User: How can a binder grip a site where hydrophobic side chains sit among lysines and carboxylates? My target is a thioredoxin domain-containing protein from the Parcubacteria group, and my binder is a nanobody.

Target: MKLLKFGAVWCKECLVMKPMWAEIEEEIPELASEYYEADDNPEILKKYSVSDVPAFIFLDKEGTEILRLQGLQSKEELVKIVKENLDK

Starting nanobody: EVQLVESGGGLVQAGGSLRLSCAASGFTISTYNAYWYRQAPGKEREWVAAIDTDGKAGYADSVKGRFTISRDNSKNTVYLQMNSLKPEDTAVYYCNVARVTPTGEYYEYWGQGTQVTVSS

Modelled complex:
Amino acid sequence: MKLLKFGAVWCKECLVMKPMWAEIEEEIPELASEYYEADDNPEILKKYSVSDVPAFIFLDKEGTEILRLQGLQSKEELVKIVKENLDK
Amino acid sequence: EVQLVESGGGLVQAGGSLRLSCAASGFTISTYNAYWYRQAPGKEREWVAAIDTDGKAGYADSVKGRFTISRDNSKNTVYLQMNSLKPEDTAVYYCNVARVTPTGEYYEYWGQGTQVTVSS
Repeated sequence: MKLLKFGAVWCKECLVMKPMWAEIEEEIPELASEYYEADDNPEILKKYSVSDVPAFIFLDKEGTEILRLQGLQSKEELVKIVKENLDK
Repeated sequence: EVQLVESGGGLVQAGGSLRLSCAASGFTISTYNAYWYRQAPGKEREWVAAIDTDGKAGYADSVKGRFTISRDNSKNTVYLQMNSLKPEDTAVYYCNVARVTPTGEYYEYWGQGTQVTVSS
């Protein structure tokens, strides 16, 4: 499983989510993730149909989308989702 | 006392330039993301520019290539350089800063605004 995180410098919700993901990634070091700054990556936003930030897209080992989340999330819900999908 | 104070607004001819300043007092601005917003009469406040703590900047489409946000942490100040001004840039410009602490606390401050008027 690979996580794609989308954010932007102007995005205040992204400001809240960045330290939350940093904590999760420290607690689950096997989580592979990539971060994309939206204003620098218009082609990647188009590829994944990302219309708003923050966005979190979970891909399986073949690169197929498992699920996506948008906006503020709770750490408890994110940890649950990560653990349920880590082996996919 | 925590304050953000904008300055540098005024009346300018179309095609002209202005530099807005946003001076912080009572706290250190270097750990905050900084933003400029504007509000024209009868319109909602809109985002204009942002700069993060590493100096990465972003702009609304309407101002890209004309406006530049910057920060000078040694002066505890954020700037907005506005070039090629148009009458539609006429608004009250607001400085805004926000951060999240390592413990998850959200802090946000707003200035009172400075008027920019662009005449044709």

Model: It has to cover the nonpolar surface while leaving each charge water or a polar partner. Initially, nanobody Tyr35, Trp47 and Ala50 lie against target Trp10, while nanobody Tyr37, Asn96 and Glu108 make polar contacts with target Lys12. Numbering is sequential along each chain, with no antibody scheme. All structures and outcomes here are computed predictions, not measurements.

User: The first candidate changes Tyr35 to Phe in CDR1 and Arg99 to Gly in CDR3. Tyr35 contacts target Trp10 and Lys12, and Arg99 grazes target Leu15. Is this predicted to improve, impair or maintain binding?

Model: It is predicted to improve binding and becomes the current lead. Phe35 keeps the same partners, Gly99 stays near target Leu15, and nanobody Asn33 now meets that leucine. Shedding a hydroxyl or a long charged chain may allow a closer fit, but neither substitution is isolated.

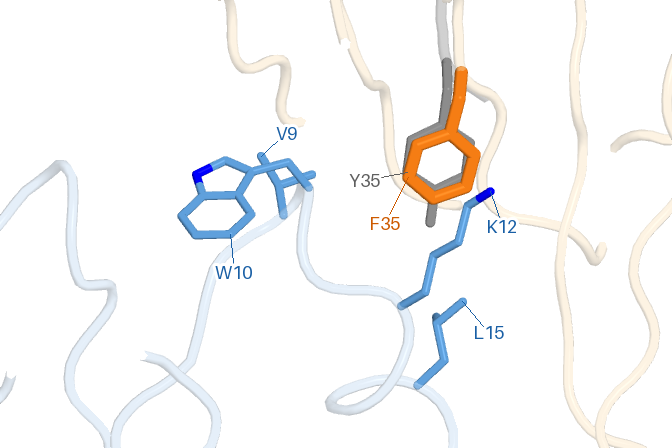
Tyr35 to Phe is shown with target Val9, Trp10, Lys12 and Leu15, with the old side chain gray, the new one orange and target residues blue. Here and below, any dashes link polar atoms that lie close in one sampled model; the text goes by what most predictions agree on, which may be fewer bonds.

User: Asp54 in CDR2 has no stable target contact. Would Asp54 to Glu be preferred over the current lead?

Model: No, neither is predicted to bind better, so the lead stays. Glu54 also finds no steady partner, which may explain why its extra length matters little.

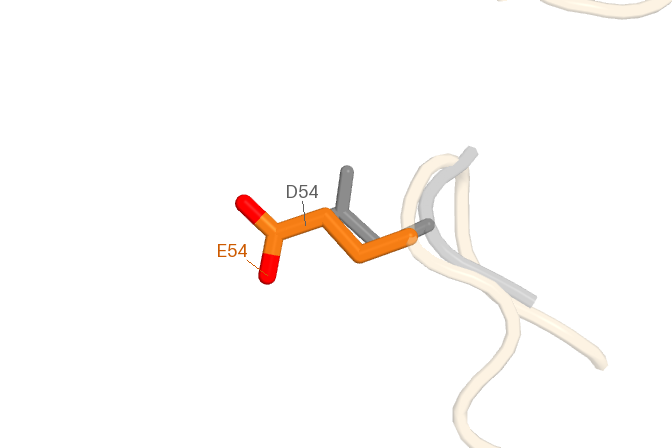
Asp54 to Glu is shown, with no target residue close enough to draw.

User: Phe35 rests against target Trp10 and Lys12. Should I prioritize Phe35 to Ile?

Model: No, predicted binding falls sharply, and no reliable binding arrangement emerges. Tyrosine and phenylalanine both offer a flat ring here, which branched isoleucine probably cannot replace despite being hydrophobic.

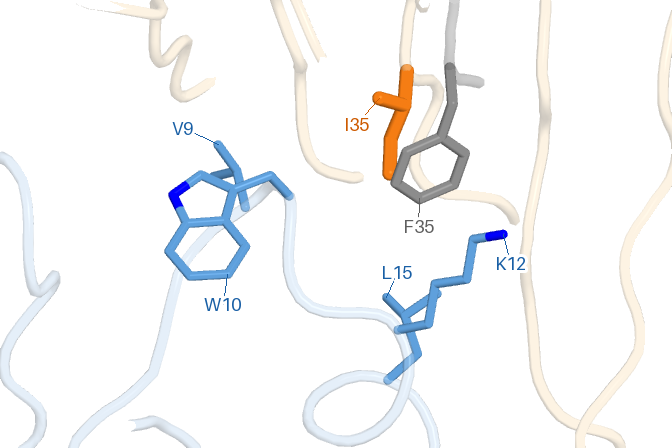
Phe35 to Ile is shown with target Val9, Trp10, Lys12 and Leu15.

User: Gly58 in CDR2 only brushes target Val9. Estimate the effect of Gly58 to Ser.

Model: It is expected to improve binding and is carried forward. Ser58 sits against target Val9 and hydrogen-bonds to target Asp39, while nanobody Lys56 also reaches that valine. Serine seems to fill a small space while offering the carboxylate a hydroxyl.

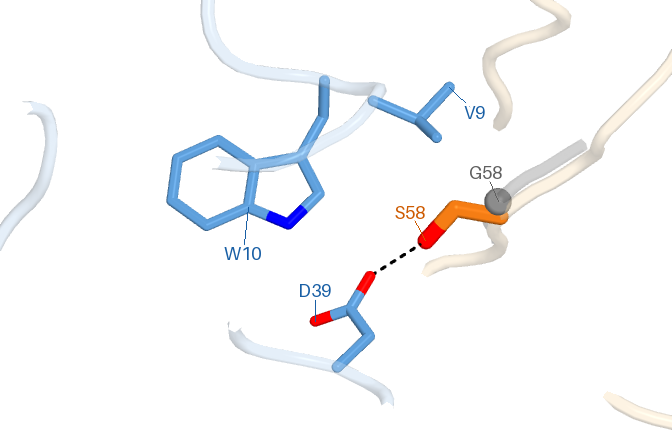
Gly58 to Ser is shown with target Val9, Trp10 and Asp39.

User: In CDR3, Gly99 grazes target Leu15 and Tyr106 contacts target Val16. Would Gly99 to Tyr with Tyr106 to Trp be preferred?

Model: No, the current lead is predicted to bind better. Tyr99 has no lasting contact. Trp106 lies against target Lys12 and Val16, but nanobody Glu108 loses its packing against that lysine. Either larger side chain could disturb the loop's fit.

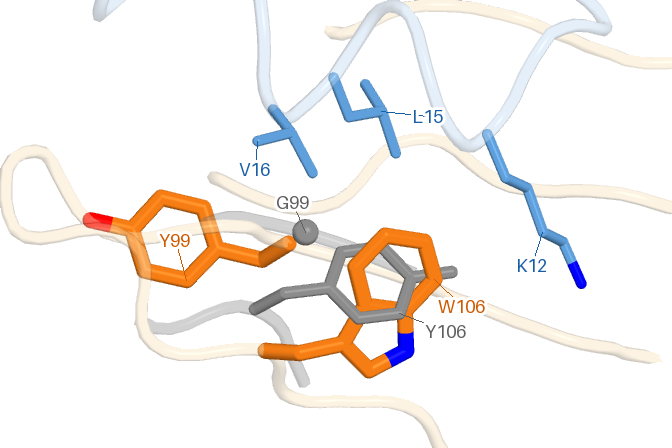
Tyr106 to Trp and Gly99 to Tyr are shown with target Lys12, Leu15 and Val16.

User: Should I prioritize Asp54 to Glu with Val100 to Ser? Asp54 has no steady partner, and Val100 in CDR3 contacts target Leu15 and Val16.

Model: Yes, predicted binding rises, and both join the lead. Glu54 remains free, and Ser100 keeps only target Val16. Nanobody Pro102 gains target Pro19 and Glu23, and Phe35 gains target Leu15, though Glu108 loses packing against target Lys12. Since Glu54 alone makes little difference earlier, serine is the likelier cause, perhaps by letting the loop settle closer.

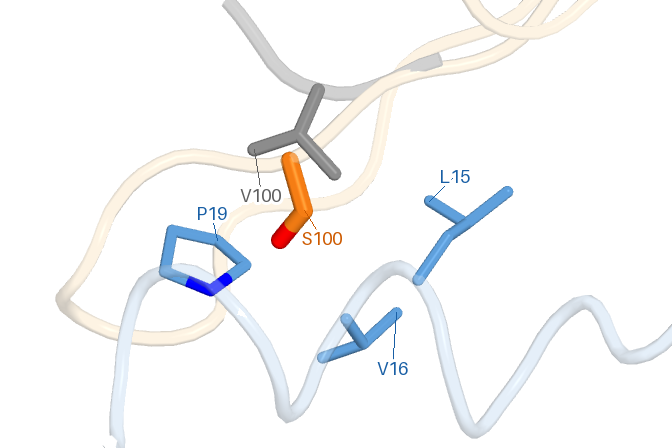
Val100 to Ser is shown with target Leu15, Val16 and Pro19.

User: Estimate the effect of Ser58 to Gly with Pro102 to Leu. Ser58 engages target Val9 and Asp39, and Pro102 in CDR3 meets target Pro19 and Glu23.

Model: The pair is predicted to impair binding greatly. Gly58 loses the hydrogen bond, and Leu102 merely skims target Glu23. Nanobody Asp52 gains target Val9, but Phe35 loses target Leu15. Undoing the helpful serine probably contributes, while leucine's share is unknown.

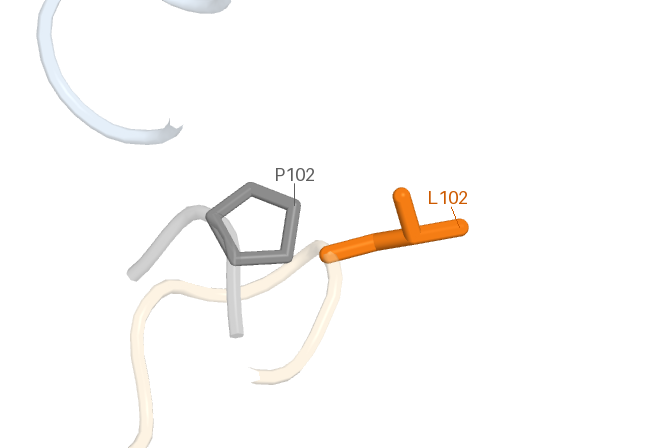
Pro102 to Leu is shown with the old binder overlaid on the new pose and no target residue close enough to draw.

User: Asp52 in CDR2 lightly touches target Val9. Would Asp52 to Asn be preferred?

Model: No, predicted binding is about equal, so Asp52 stays. Asn52 only brushes target Val9 and Lys18, suggesting that the negative charge here is dispensable.

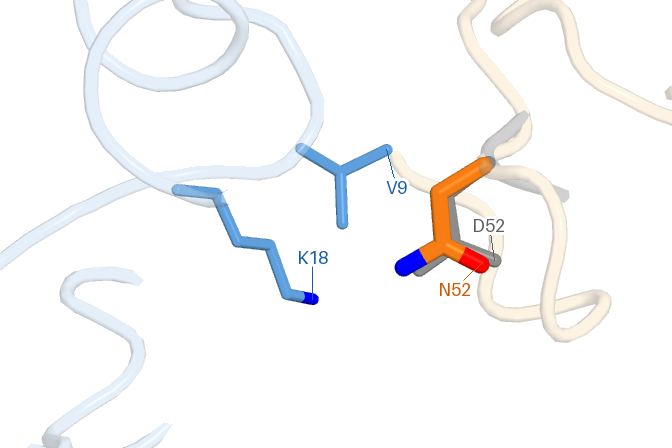
Asp52 to Asn is shown with target Val9 and Lys18.

User: Ala50 in CDR2 nestles against target Val9 and Trp10. Should I prioritize Ala50 to Ile?

Model: No, expected binding drops steeply, and the candidate cannot be placed with confidence. A methyl group probably fills the available room, so extra bulk would crowd even these hydrophobic neighbors.

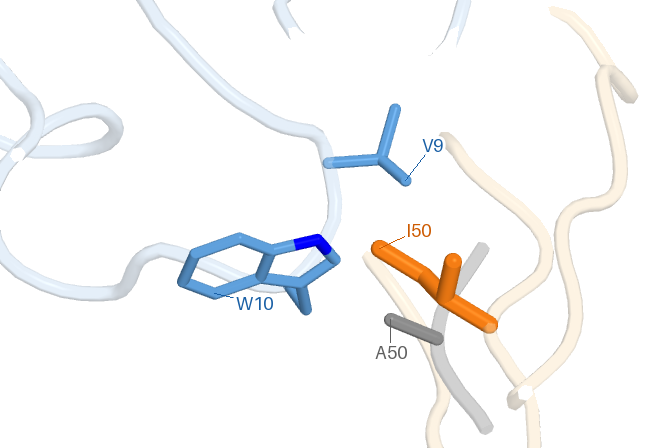
Ala50 to Ile is shown with target Val9 and Trp10.

User: Asp52 grazes target Val9, and Gly104 in CDR3 grazes target Val16 and Met20. Is Asp52 to Glu with Gly104 to Asp expected to improve, impair or maintain binding?

Model: It is expected to impair binding severely. There is no dependable pose, so contacts cannot explain why. A carboxylate near nonpolar residues, lost glycine flexibility or the longer chain at 52 could each contribute.

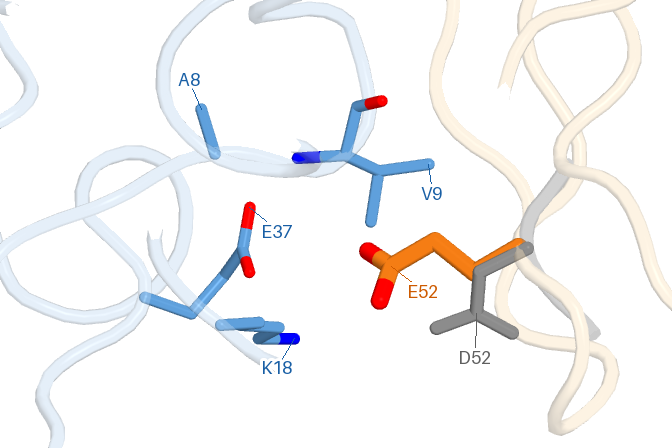
Asp52 to Glu is overlaid on the lead's pose with target Ala8, Val9, Lys18 and Glu37.

User: Would Ser100 to Val with Pro102 to Val be preferred? Ser100 contacts target Val16, and Pro102 contacts target Pro19 and Glu23.

Model: No, the current lead is expected to bind better. Val100 regains target Leu15, but nanobody Phe35 and Tyr106 lose it, and Val102 has no stable partner. The pair seems to trade a local gain for a poorer fit along the helix.

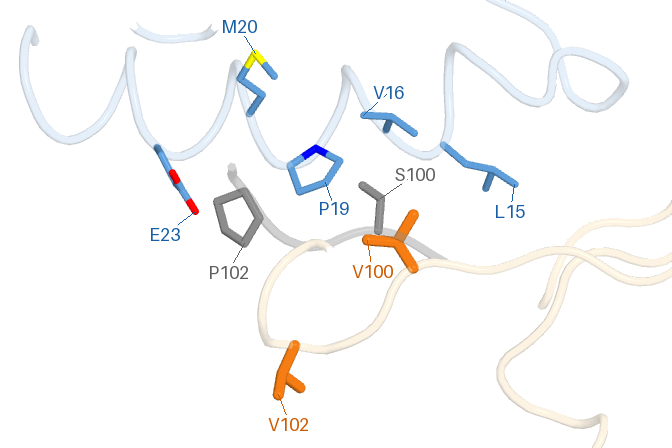
Ser100 to Val and Pro102 to Val are shown with target Leu15, Val16, Pro19, Met20 and Glu23.

User: Asn96 in CDR3 hydrogen-bonds to target Lys12, and Ser100 touches target Val16. Should I prioritize Asn96 to Tyr with Ser100 to Gln?

Model: No, predicted binding falls a long way, with no trustworthy pose. Both side chains grow, so crowding at the lysine or farther along the helix is plausible, but their effects cannot be separated.

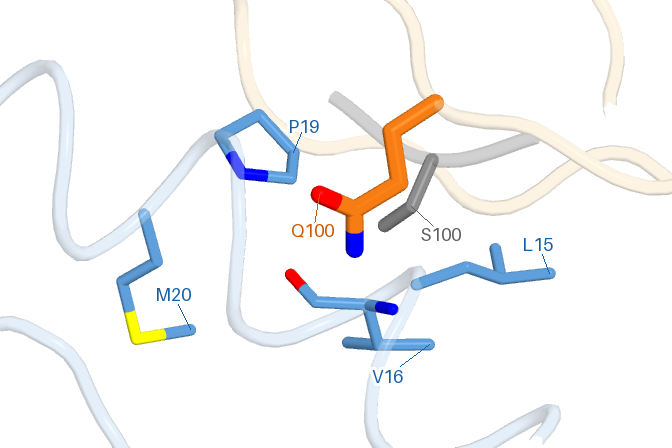
Ser100 to Gln is overlaid on the lead's pose with target Leu15, Val16, Pro19 and Met20.

User: Estimate the effect of Ser100 to Lys with Tyr106 to Thr. Ser100 meets target Val16, while Tyr106 lies along target Lys12, Leu15 and Val16 and hydrogen-bonds to the lysine.

Model: This is predicted to impair binding greatly, and the complex's geometry is uncertain. Threonine probably cannot span what tyrosine covers, and lysine brings bulk and charge beside a nonpolar patch. Either could be responsible.

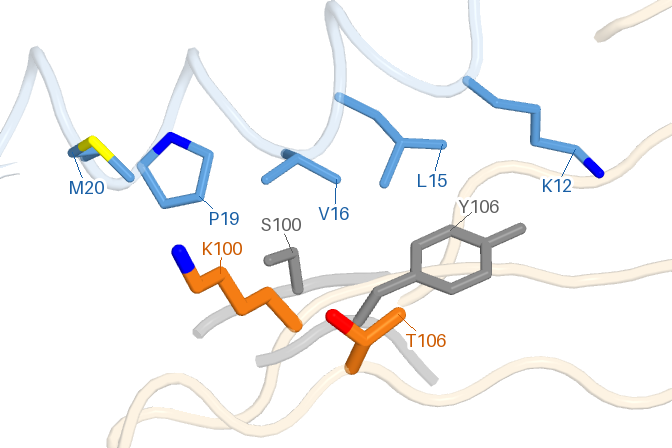
Tyr106 to Thr and Ser100 to Lys are overlaid on the lead's pose with target Lys12, Leu15, Val16, Pro19 and Met20.

User: Ser58 touches target Val9 and hydrogen-bonds to target Asp39. Would Ser58 to Arg be preferred?

Model: No, the current lead is predicted to bind far better. Arg58 contacts target Val9 and Glu37 and forms a salt bridge with target Asp40. However, the hydrogen bond disappears, nanobody Phe35 and Ala50 lose target Trp10, and Lys56 loses target Val9. The new charge pair apparently cannot repay the disrupted packing.

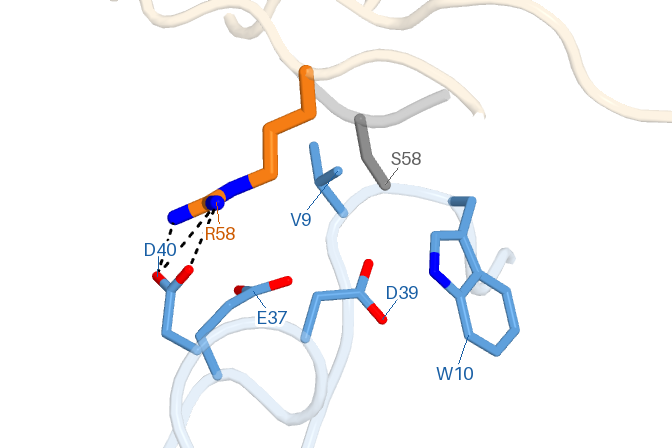
Ser58 to Arg is shown with target Val9, Trp10, Glu37, Asp39 and Asp40.

User: Should I prioritize Gly99 to Val with Pro102 to Trp? Gly99 skims target Leu15, and Pro102 rests on target Pro19 and Glu23.

Model: No, computed binding falls. Val99 still only skims the leucine, and Trp102 keeps just target Glu23. Nanobody Phe35 and Tyr106 lose target Leu15, and Tyr106 also loses packing against target Lys12. Added bulk at either position may displace the loop.

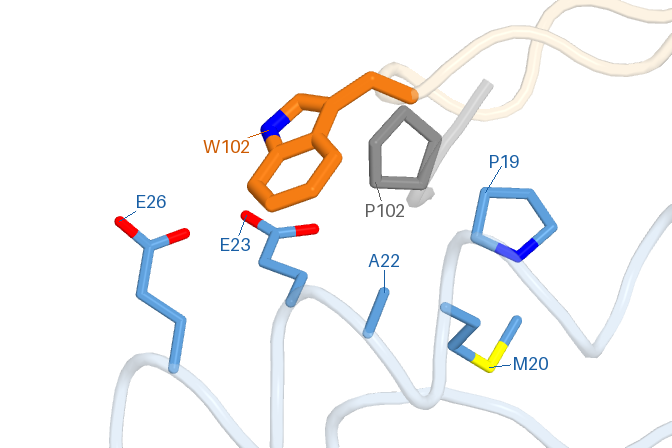
Pro102 to Trp is shown with target Pro19, Met20, Ala22, Glu23 and Glu26.

User: Ser100 sits against target Val16. Is Ser100 to Leu alone predicted to improve, impair or maintain binding?

Model: It is predicted to impair binding severely. Leu100 keeps that contact, but nanobody Pro102 loses target Pro19 and Glu23, and Tyr106 loses packing against target Lys12. This suggests that position 100 must stay small for its neighbors to reach the helix.

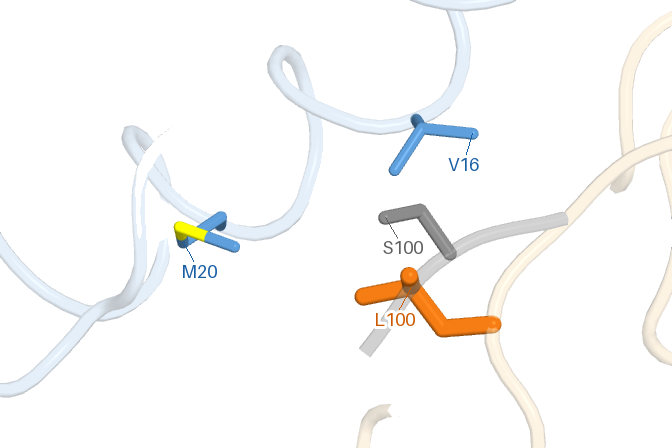
Ser100 to Leu is shown with target Val16 and Met20, with the old binder overlaid on the new pose.

User: Asp52 brushes target Val9, and Asn96 hydrogen-bonds to target Lys12. Would Asp52 to Glu with Asn96 to Ser be preferred?

Model: No, the current lead is modelled to bind far better. Ser96 keeps the hydrogen bond, but the nanobody shifts, with Glu52 touching target Leu15 and forming a salt bridge with target Lys18. Despite new contacts from nanobody Asn33 and Trp47, Phe35 loses target Trp10, Ala50 loses target Val9 and Trp10, and Lys56 approaches the like-charged target Lys18. Those costs probably dominate, whichever substitution drives the shift.

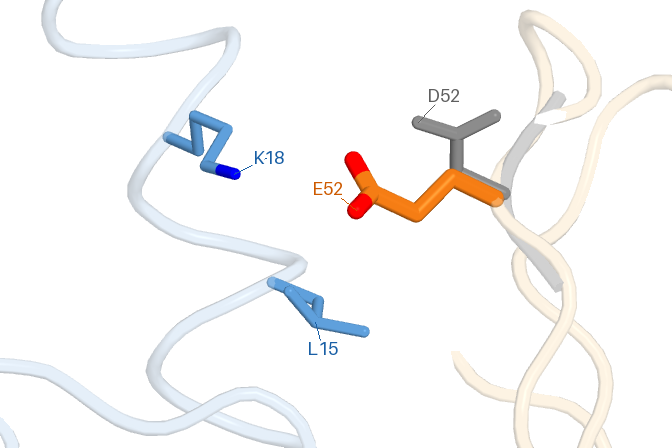
Asp52 to Glu is shown with target Leu15 and Lys18, with the old binder overlaid on the new pose.

User: Which design is best overall?

Model: It is the current lead, carrying Tyr35 to Phe, Asp54 to Glu, Gly58 to Ser, Arg99 to Gly and Val100 to Ser. Its predicted binding is far better than the start's, and its interface is modelled with confidence.

Final nanobody: EVQLVESGGGLVQAGGSLRLSCAASGFTISTYNAFWYRQAPGKEREWVAAIDTEGKASYADSVKGRFTISRDNSKNTVYLQMNSLKPEDTAVYYCNVAGSTPTGEYYEYWGQGTQVTVSS

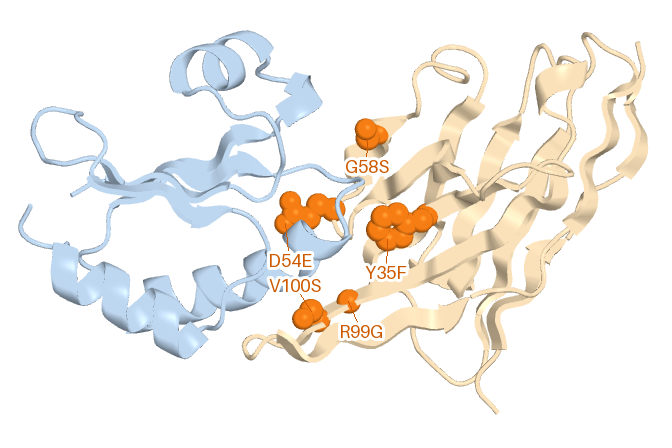
The final complex is shown with the target pale blue, the binder pale orange and side chains that differ from the start as orange spheres.

User: What does this target want from a binder?

Model: The predictions favor close packing around target Val9 and Trp10, using an aromatic ring at nanobody position 35, framework Trp47 and a small Ala50. Nearby, short polar Ser58 partners target Asp39, and Lys56 pairs with target Asp40. Target Lys12 takes hydrogen bonds from nanobody Asn96 and Tyr106 and a salt bridge from Glu108.

Along the helix, they favor compact Gly99, Ser100 and Pro102 in the nanobody, with the Tyr106 ring covering target Leu15 and Val16, although positions 96, 99, 102 and 106 change only in pairs. They disfavor losing the ring at 35, adding bulk at 50, 58 or 100, and gaining salt bridges at the expense of packing around target Trp10.